Researcher: The target is D-ribose pyranase from Cronobacter sakazakii: MKKGTVLHSGISSVISRLGHTDTVVVCDAGLPIPSTTERIDLALTQGVPGFLQVVDVVTQEMQVEAAILAEEIKQHNPQLHETLLGQIERLQQHQGNTITVRYVSHEQFKLKTADSQAVIRSGECSPYANIILCAGVTF

The starting minibinder is: HRRIRRRLRRLFSLLRSLFERLRRYRRLLRKYRGDPEAQAILRRKIANTIERIFEYIRMIREVIASA

Computed backbone of the complex, before any changes:
Amino acid sequence: MKKGTVLHSGISSVISRLGHTDTVVVCDAGLPIPSTTERIDLALTQGVPGFLQVVDVVTQEMQVEAAILAEEIKQHNPQLHETLLGQIERLQQHQGNTITVRYVSHEQFKLKTADSQAVIRSGECSPYANIILCAGVTF
Amino acid sequence: HRRIRRRLRRLFSLLRSLFERLRRYRRLLRKYRGDPEAQAILRRKIANTIERIFEYIRMIREVIASA
Repeated sequence: MKKGTVLHSGISSVISRLGHTDTVVVCDAGLPIPSTTERIDLALTQGVPGFLQVVDVVTQEMQVEAAILAEEIKQHNPQLHETLLGQIERLQQHQGNTITVRYVSHEQFKLKTADSQAVIRSGECSPYANIILCAGVTF
Repeated sequence: HRRIRRRLRRLFSLLRSLFERLRRYRRLLRKYRGDPEAQAILRRKIANTIERIFEYIRMIREVIASA
């Protein structure tokens, strides 16, 4: 069930239809998005909206049980990575569950993107700012 | 009974969404008829969706049986 401050009709629609184990991707401006996956393009200009801002908004409306990141974020974008992990920790506390964070190669990340219900593109220009959010049970 | 009805409404809503998802994938199969990579992805999505449909039908039956 969708509640909260998400005004974007496409995002709201996707979130309301998510079942257990479905995924949604939030990506930087450069991630290739497969033609077979719904594209929700929020990019207005360089850096707007920011990746972390979009993740925050999406996760306010979505029950998350796992997140997948590319390993490369650790070395190539460590500050955003650290901030993101803090954001996930706060989300976990708010939801009252455990959110499992997994890392895969960027190449595997791109392949997994094809299996998502939607890819939400931010204006984020820093590297490897991409996350697969795995829907949990909301009962 | 209130808890059971709410759970059933949620499960049927999700099941309806899965059938809509199937229809969308079938439309995309036609759209990308000449693209073998897209065909492979979409056929995998369809197979997974069908599996999920059977899983949700089973869950609905279990909830009804426990009532």

Modeller: All structures and binding outcomes here are computed predictions, not measurements.

Researcher: Tell me plainly whether A38→S + L42→Y helps or harms binding.

Modeller: It harms predicted binding. On the binder's second helix, L42 rests against target T36, which A38 only grazes. The variant has no reliable placement on the target. Tyrosine may be too bulky here, but the serine could also contribute.

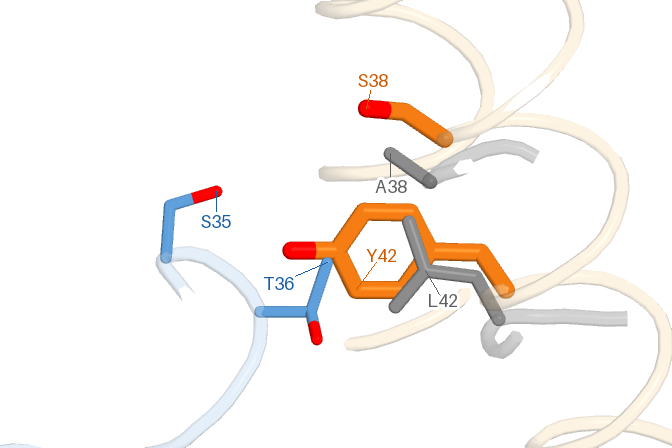
A38→S + L42→Y near target S35 and T36, with old side chains gray, new ones orange and target residues blue. In every panel, a dashed line is a polar contact in that particular model; only those that persist from model to model count as bonds in the text.

Researcher: Does R7→K + S13→F improve binding?

Modeller: Yes, the predicted gain is large, and this becomes the working design. On the first helix, K7 lies against target F139, which arginine only brushed. F13 reaches target R17, where serine had no lasting contact. An aromatic ring can cover arginine's flat charged group, though either substitution could drive the gain.

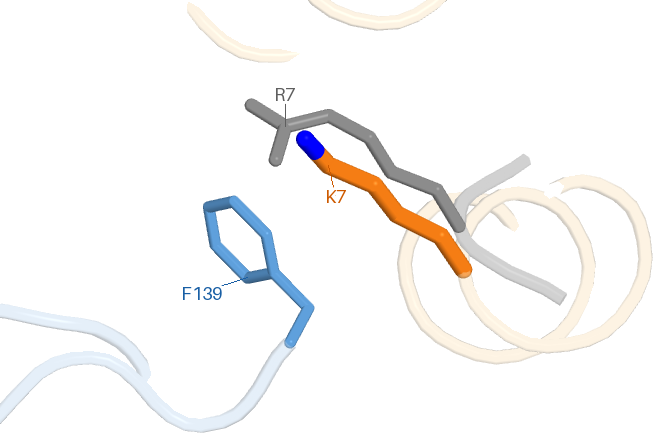
R7→K beside target F139.

Researcher: True or false: with F13→D + S17→N, the binder no longer binds as well as the working design.

Modeller: True, it is predicted to bind less well. Binder position 17 still touches target R17, but D13 loses that contact despite its complementary charge. Losing the ring is the likelier cause.

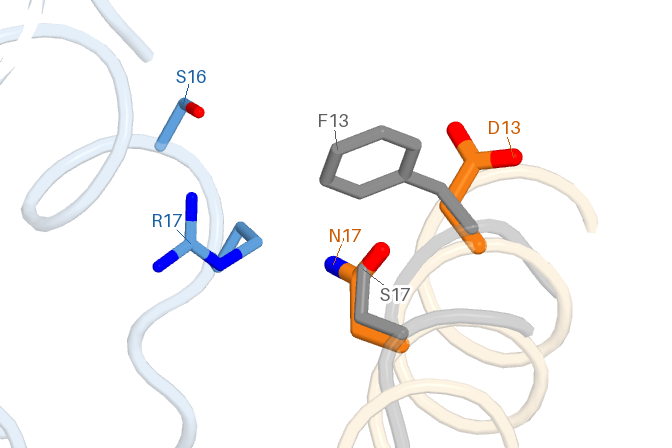
F13→D + S17→N near target S16 and R17.

Researcher: Does L14→P + R21→K + Y25→I reduce affinity?

Modeller: Yes, predicted affinity falls sharply, with no dependable bound arrangement. In the working design, L14 touches target R17 and F139, R21 forms a salt bridge with target D22 and a hydrogen bond with target Q117, and Y25 skims that glutamine. Proline may disrupt the first helix, and lysine may not reproduce arginine's bonds.

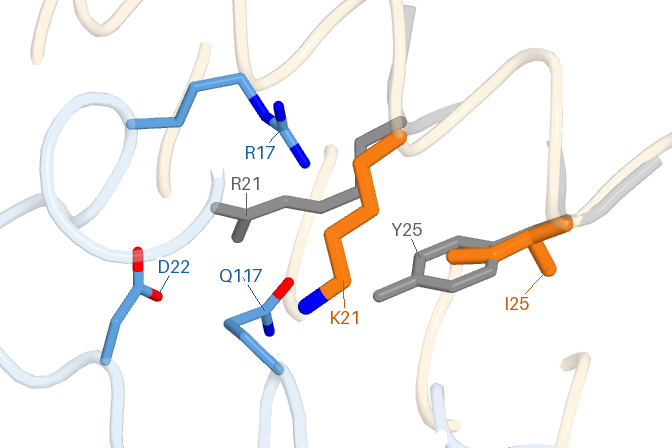
R21→K + Y25→I overlaid on the earlier design's pose, with target R17, D22 and Q117.

Researcher: Does L18→S + R52→K help or harm?

Modeller: It helps predicted binding, and both substitutions carry forward. Binder position 18 has no stable target contact either way. On the second helix, K52 keeps the hydrogen bond to the target's H20 backbone and trades a salt bridge with D22 for a hydrogen bond to T21. Binder R21 also gains a bond to the backbone of target R17, so the polar network may fit better overall.

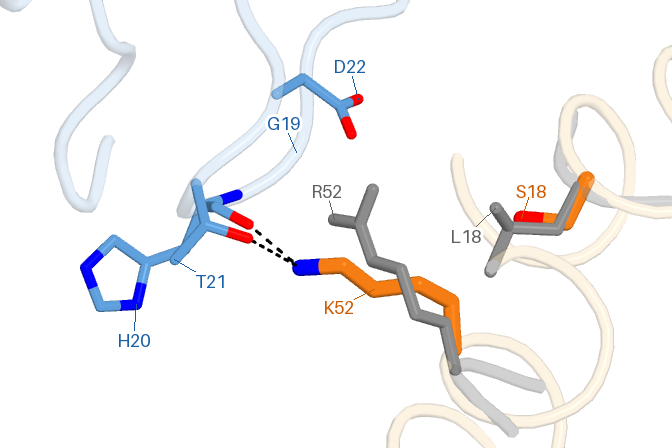
L18→S + R52→K with target G19, H20, T21 and D22.

Researcher: Does R10→N + K45→H improve binding?

Modeller: No, modelled binding is worse. Binder R10 hydrogen-bonds to the target's T138 and its S16 and L18 backbone, and leans on F139; the shorter asparagine merely grazes F139. Binder H45 keeps lysine's bond to the target's A114 backbone and touches D115, but loses the S116 backbone. Reach seems to matter, and a new contact between binder Y32 and target T36 does not compensate.

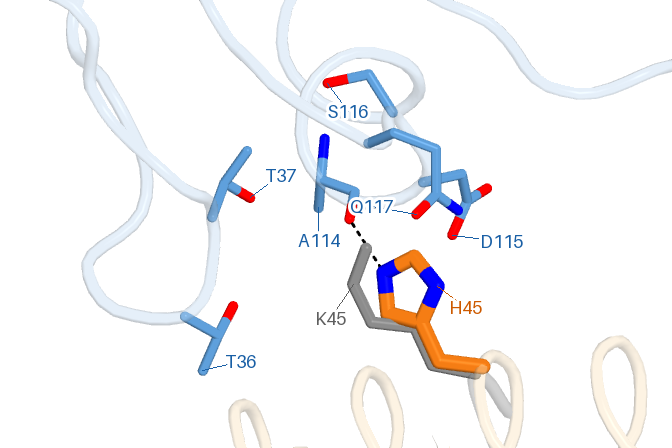
K45→H near target A114, D115 and S116.

Researcher: True or false: L14→Q + R44→N + K45→M weakens binding.

Modeller: True, and the predicted loss is large, leaving no trustworthy pose. Previously, binder L14 touched target F139, R44 paired with target D115, and K45 bonded to the target backbone at A114 and S116. Asparagine lacks the charge and methionine cannot donate those hydrogen bonds, so the second helix plausibly loses its anchors.

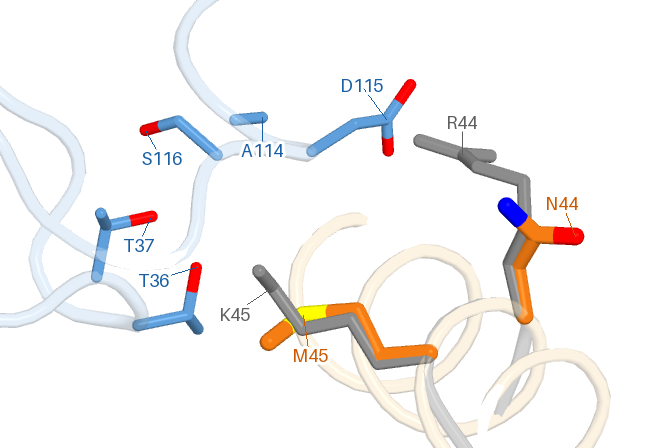
R44→N + K45→M overlaid on the earlier design's pose, near target A114, D115 and S116.

Researcher: Does Y32→T + K45→Y reduce affinity?

Modeller: Yes, expected affinity drops steeply, and the variant cannot be placed with confidence. Threonine may be too short to replace binder Y32 against target S35, while a rigid tyrosine probably fits poorly where K45 reached the target backbone.

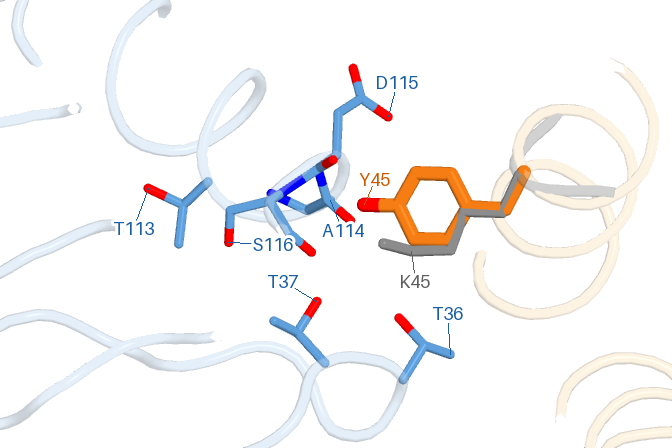
K45→Y overlaid on the earlier design's pose, near target T36, A114 and S116.

Researcher: Plainly, does F13→A + I41→A help or harm?

Modeller: It harms predicted binding. A13 loses contact with target R17. On the second helix, I41 sat against target A114, whereas A41 only brushes it and target T36. Both substitutions remove nonpolar surface, which probably loosens the fit.

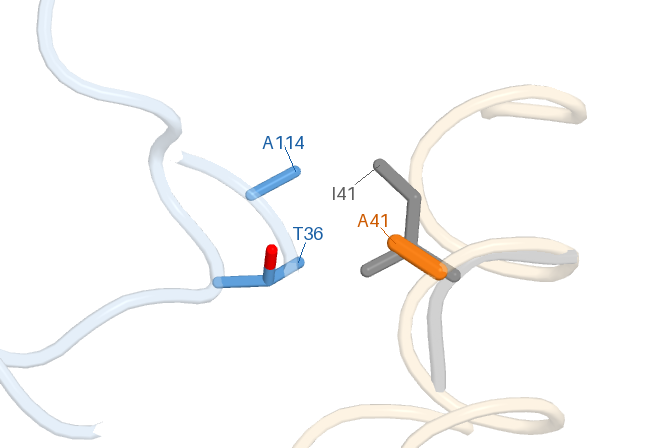
I41→A beside target T36 and A114.

Researcher: Does I41→V + N48→Y improve binding?

Modeller: Yes, computed binding improves, and both join the working design. V41 preserves the contact with target A114. N48 had no steady partner, but Y48 hydrogen-bonds to target T21 and D22, including the D22 backbone. Tyrosine's long reach and hydroxyl group are the likely benefit, although the two substitutions are not separated.

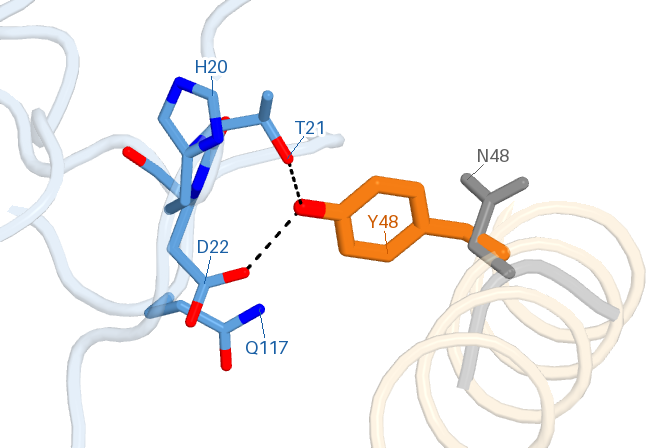
N48→Y with target H20, T21, D22 and Q117.

Researcher: True or false: with K7→F + F13→E, the binder falls behind the working design.

Modeller: True, predicted binding weakens. F7 still meets target F139, but E13 loses target R17. Aspartate, alanine and glutamate all forfeit this contact, suggesting that binder position 13 needs a broad packing surface more than an opposite charge.

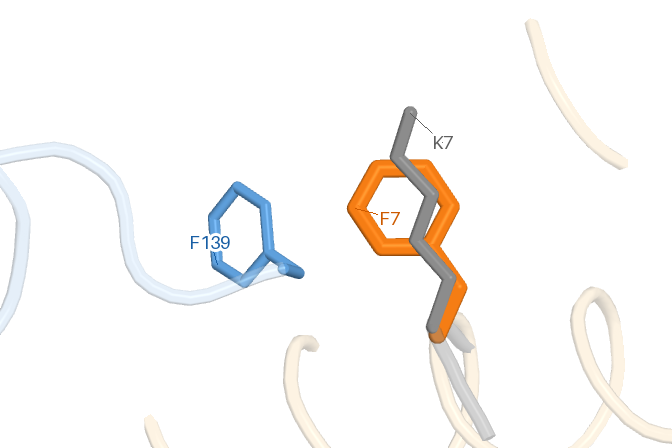
K7→F beside target F139.

Researcher: Does L42→Q + R44→L reduce affinity?

Modeller: Yes, greatly in the prediction, and no convincing pose emerges. Glutamine puts a polar group where leucine met target T36, and L44 cannot form arginine's salt bridge with target D115. Either mismatch could unseat the second helix.

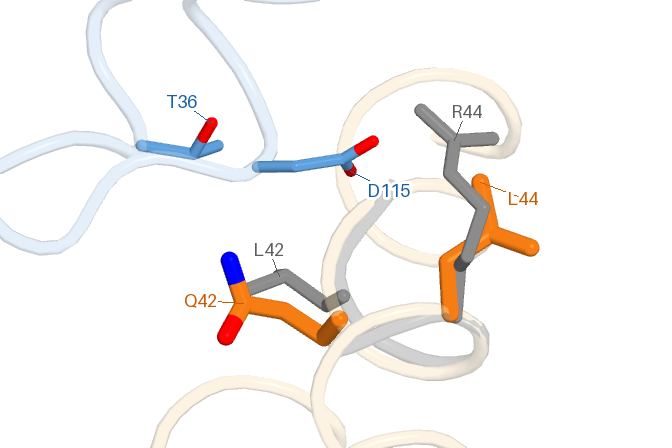
L42→Q + R44→L near target T36 and D115.

Researcher: Tell me whether S17→V + L28→Q + E51→R helps or harms.

Modeller: It helps predicted binding, and all three are kept. V17 touches target R17 as serine did, Q28 skims target S35 as well as T36, and binder position 51 still has no steady target partner. Binder Y32 gains contact with target T36. These small shifts do not clearly explain the gain.

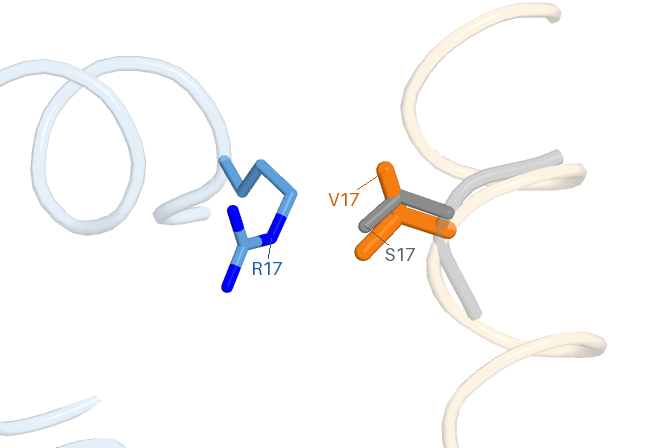
S17→V beside target R17.

Researcher: Does L14→R + Q28→A improve binding?

Modeller: No, it is predicted to make binding worse. L14 lay against target G19. R14 instead touches target L18 and bonds to the target backbone at S16 and L18, but binder R10 loses those same bonds, so the arginines appear to compete. A28 also gives up the light touch on target S35 and T36.

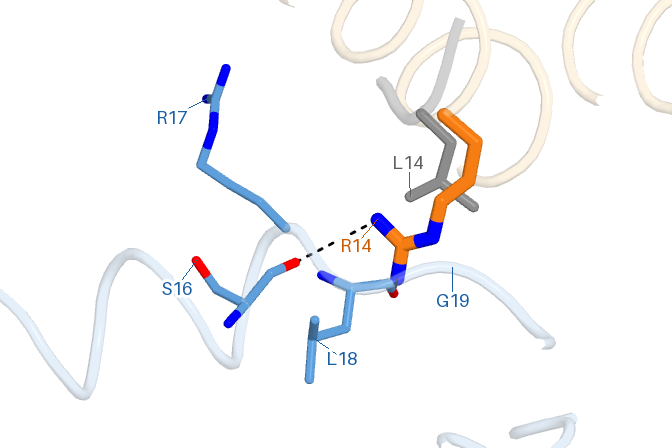
L14→R with target S16, R17, L18 and G19.

Researcher: True or false: R10→K + R21→V leaves the binder binding less well.

Modeller: True, far less well in the prediction. K10 retains the target's F139 and S16 backbone contacts but loses the L18 bond. V21 loses everything arginine held: target R17, D22 and Q117. Binder Y32 also leaves target S35 and T36, although binder K45 picks up T36. Removing R21's polar network is probably the main cost.

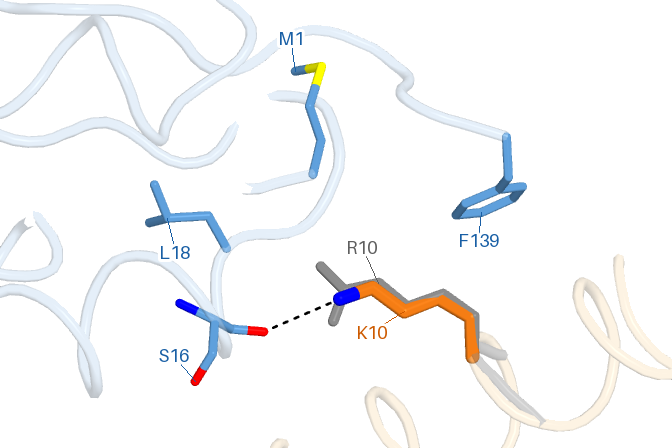
R10→K near target S16, L18 and F139.

Researcher: Does Y32→L + Y48→R reduce affinity?

Modeller: Yes, it reduces modelled affinity. L32 loses target S35 and T36. R48 bonds to target T21 and forms a salt bridge with target D22, but binder K52 loses its T21 bond. Binder Y25 and K45 gain contacts without rescuing the variant, suggesting that extra polar contacts cannot replace the fit of one or both tyrosines.

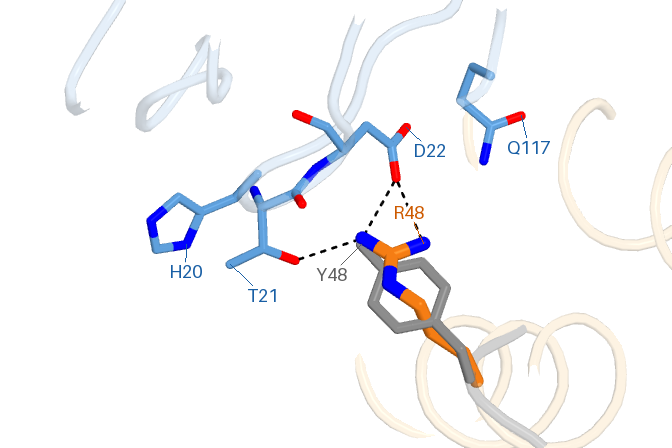
Y48→R with target H20, T21, D22 and Q117.

Researcher: Does K45→R + Y56→E help or harm?

Modeller: It harms predicted binding. R45 keeps the target's A114 backbone bond but exchanges S116 for T37 and the T36 backbone, so equal charge does not give equal geometry. E56 loses tyrosine's faint contact with target G19 and H20. Binder K52 and M59 also lose target T21 and F139, respectively, so the cost may be spread out.

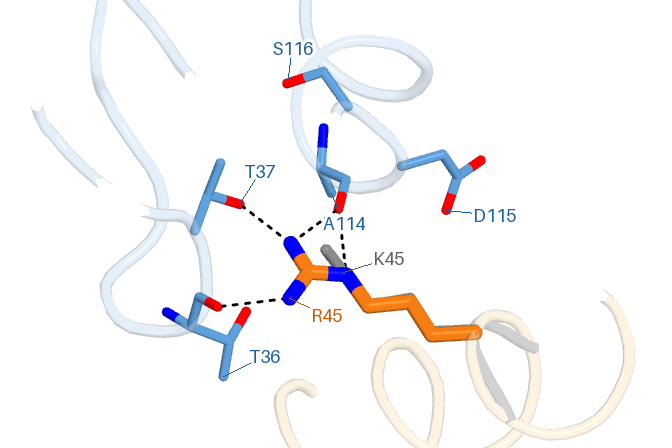
K45→R near target T36, T37, A114 and S116.

Researcher: Does V17→N + Q28→M improve binding?

Modeller: No, it is predicted to be roughly neutral, so the working design stays. N17 still touches target R17. M28 settles against target T36 while binder Y32 loses that contact, which may be an even trade.

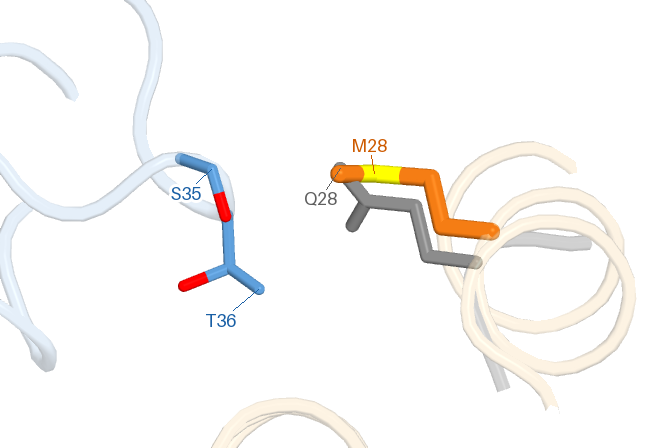
Q28→M beside target S35 and T36.

Researcher: Which design is best overall?

Modeller: The one carrying R7→K + S13→F + S17→V + L18→S + L28→Q + I41→V + N48→Y + E51→R + R52→K. It has a confidently modelled interface and is predicted to bind far better than the start.

Its sequence is: HRRIRRKLRRLFFLLRVSFERLRRYRRQLRKYRGDPEAQAVLRRKIAYTIRKIFEYIRMIREVIASA

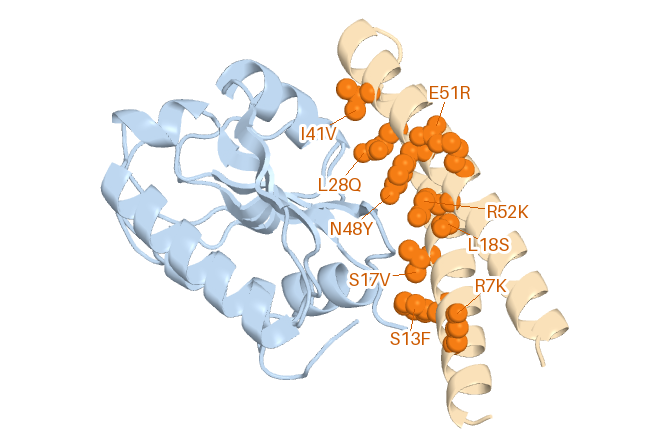
The whole final complex, with the target pale blue, the binder pale orange and side chains that differ from the start as orange spheres.

Researcher: What does this target want from a binder?

Modeller: Substitutions came in groups, so individual preferences are inferences. On the binder's first helix, the predictions favor an aromatic F13 against target R17, a long hydrogen-bond donor like R10 for the target's S16 and L18 backbone, and R21 linking target R17, D22 and Q117. They also favor nonpolar L14 by target G19 and Y32's ring over target S35 and T36. Binder K7, R10, L11 and the second helix's M59 surround target F139.

On the second helix, they favor aliphatic V41 and L42 against target A114 and T36, positive R44 opposite target D115, and lysine specifically at 45 for the target's A114 and S116 backbone. Binder Y48 and K52 supply hydrogen bonds along target H20 to D22.

Binder positions 17 and 28 appear more tolerant. The predictions argue against small or acidic residues at 13, proline or a competing arginine at 14, bulky or polar replacements at 42, smaller side chains at 32, and replacing R10, R21, R44 or K45, even when the charge is preserved.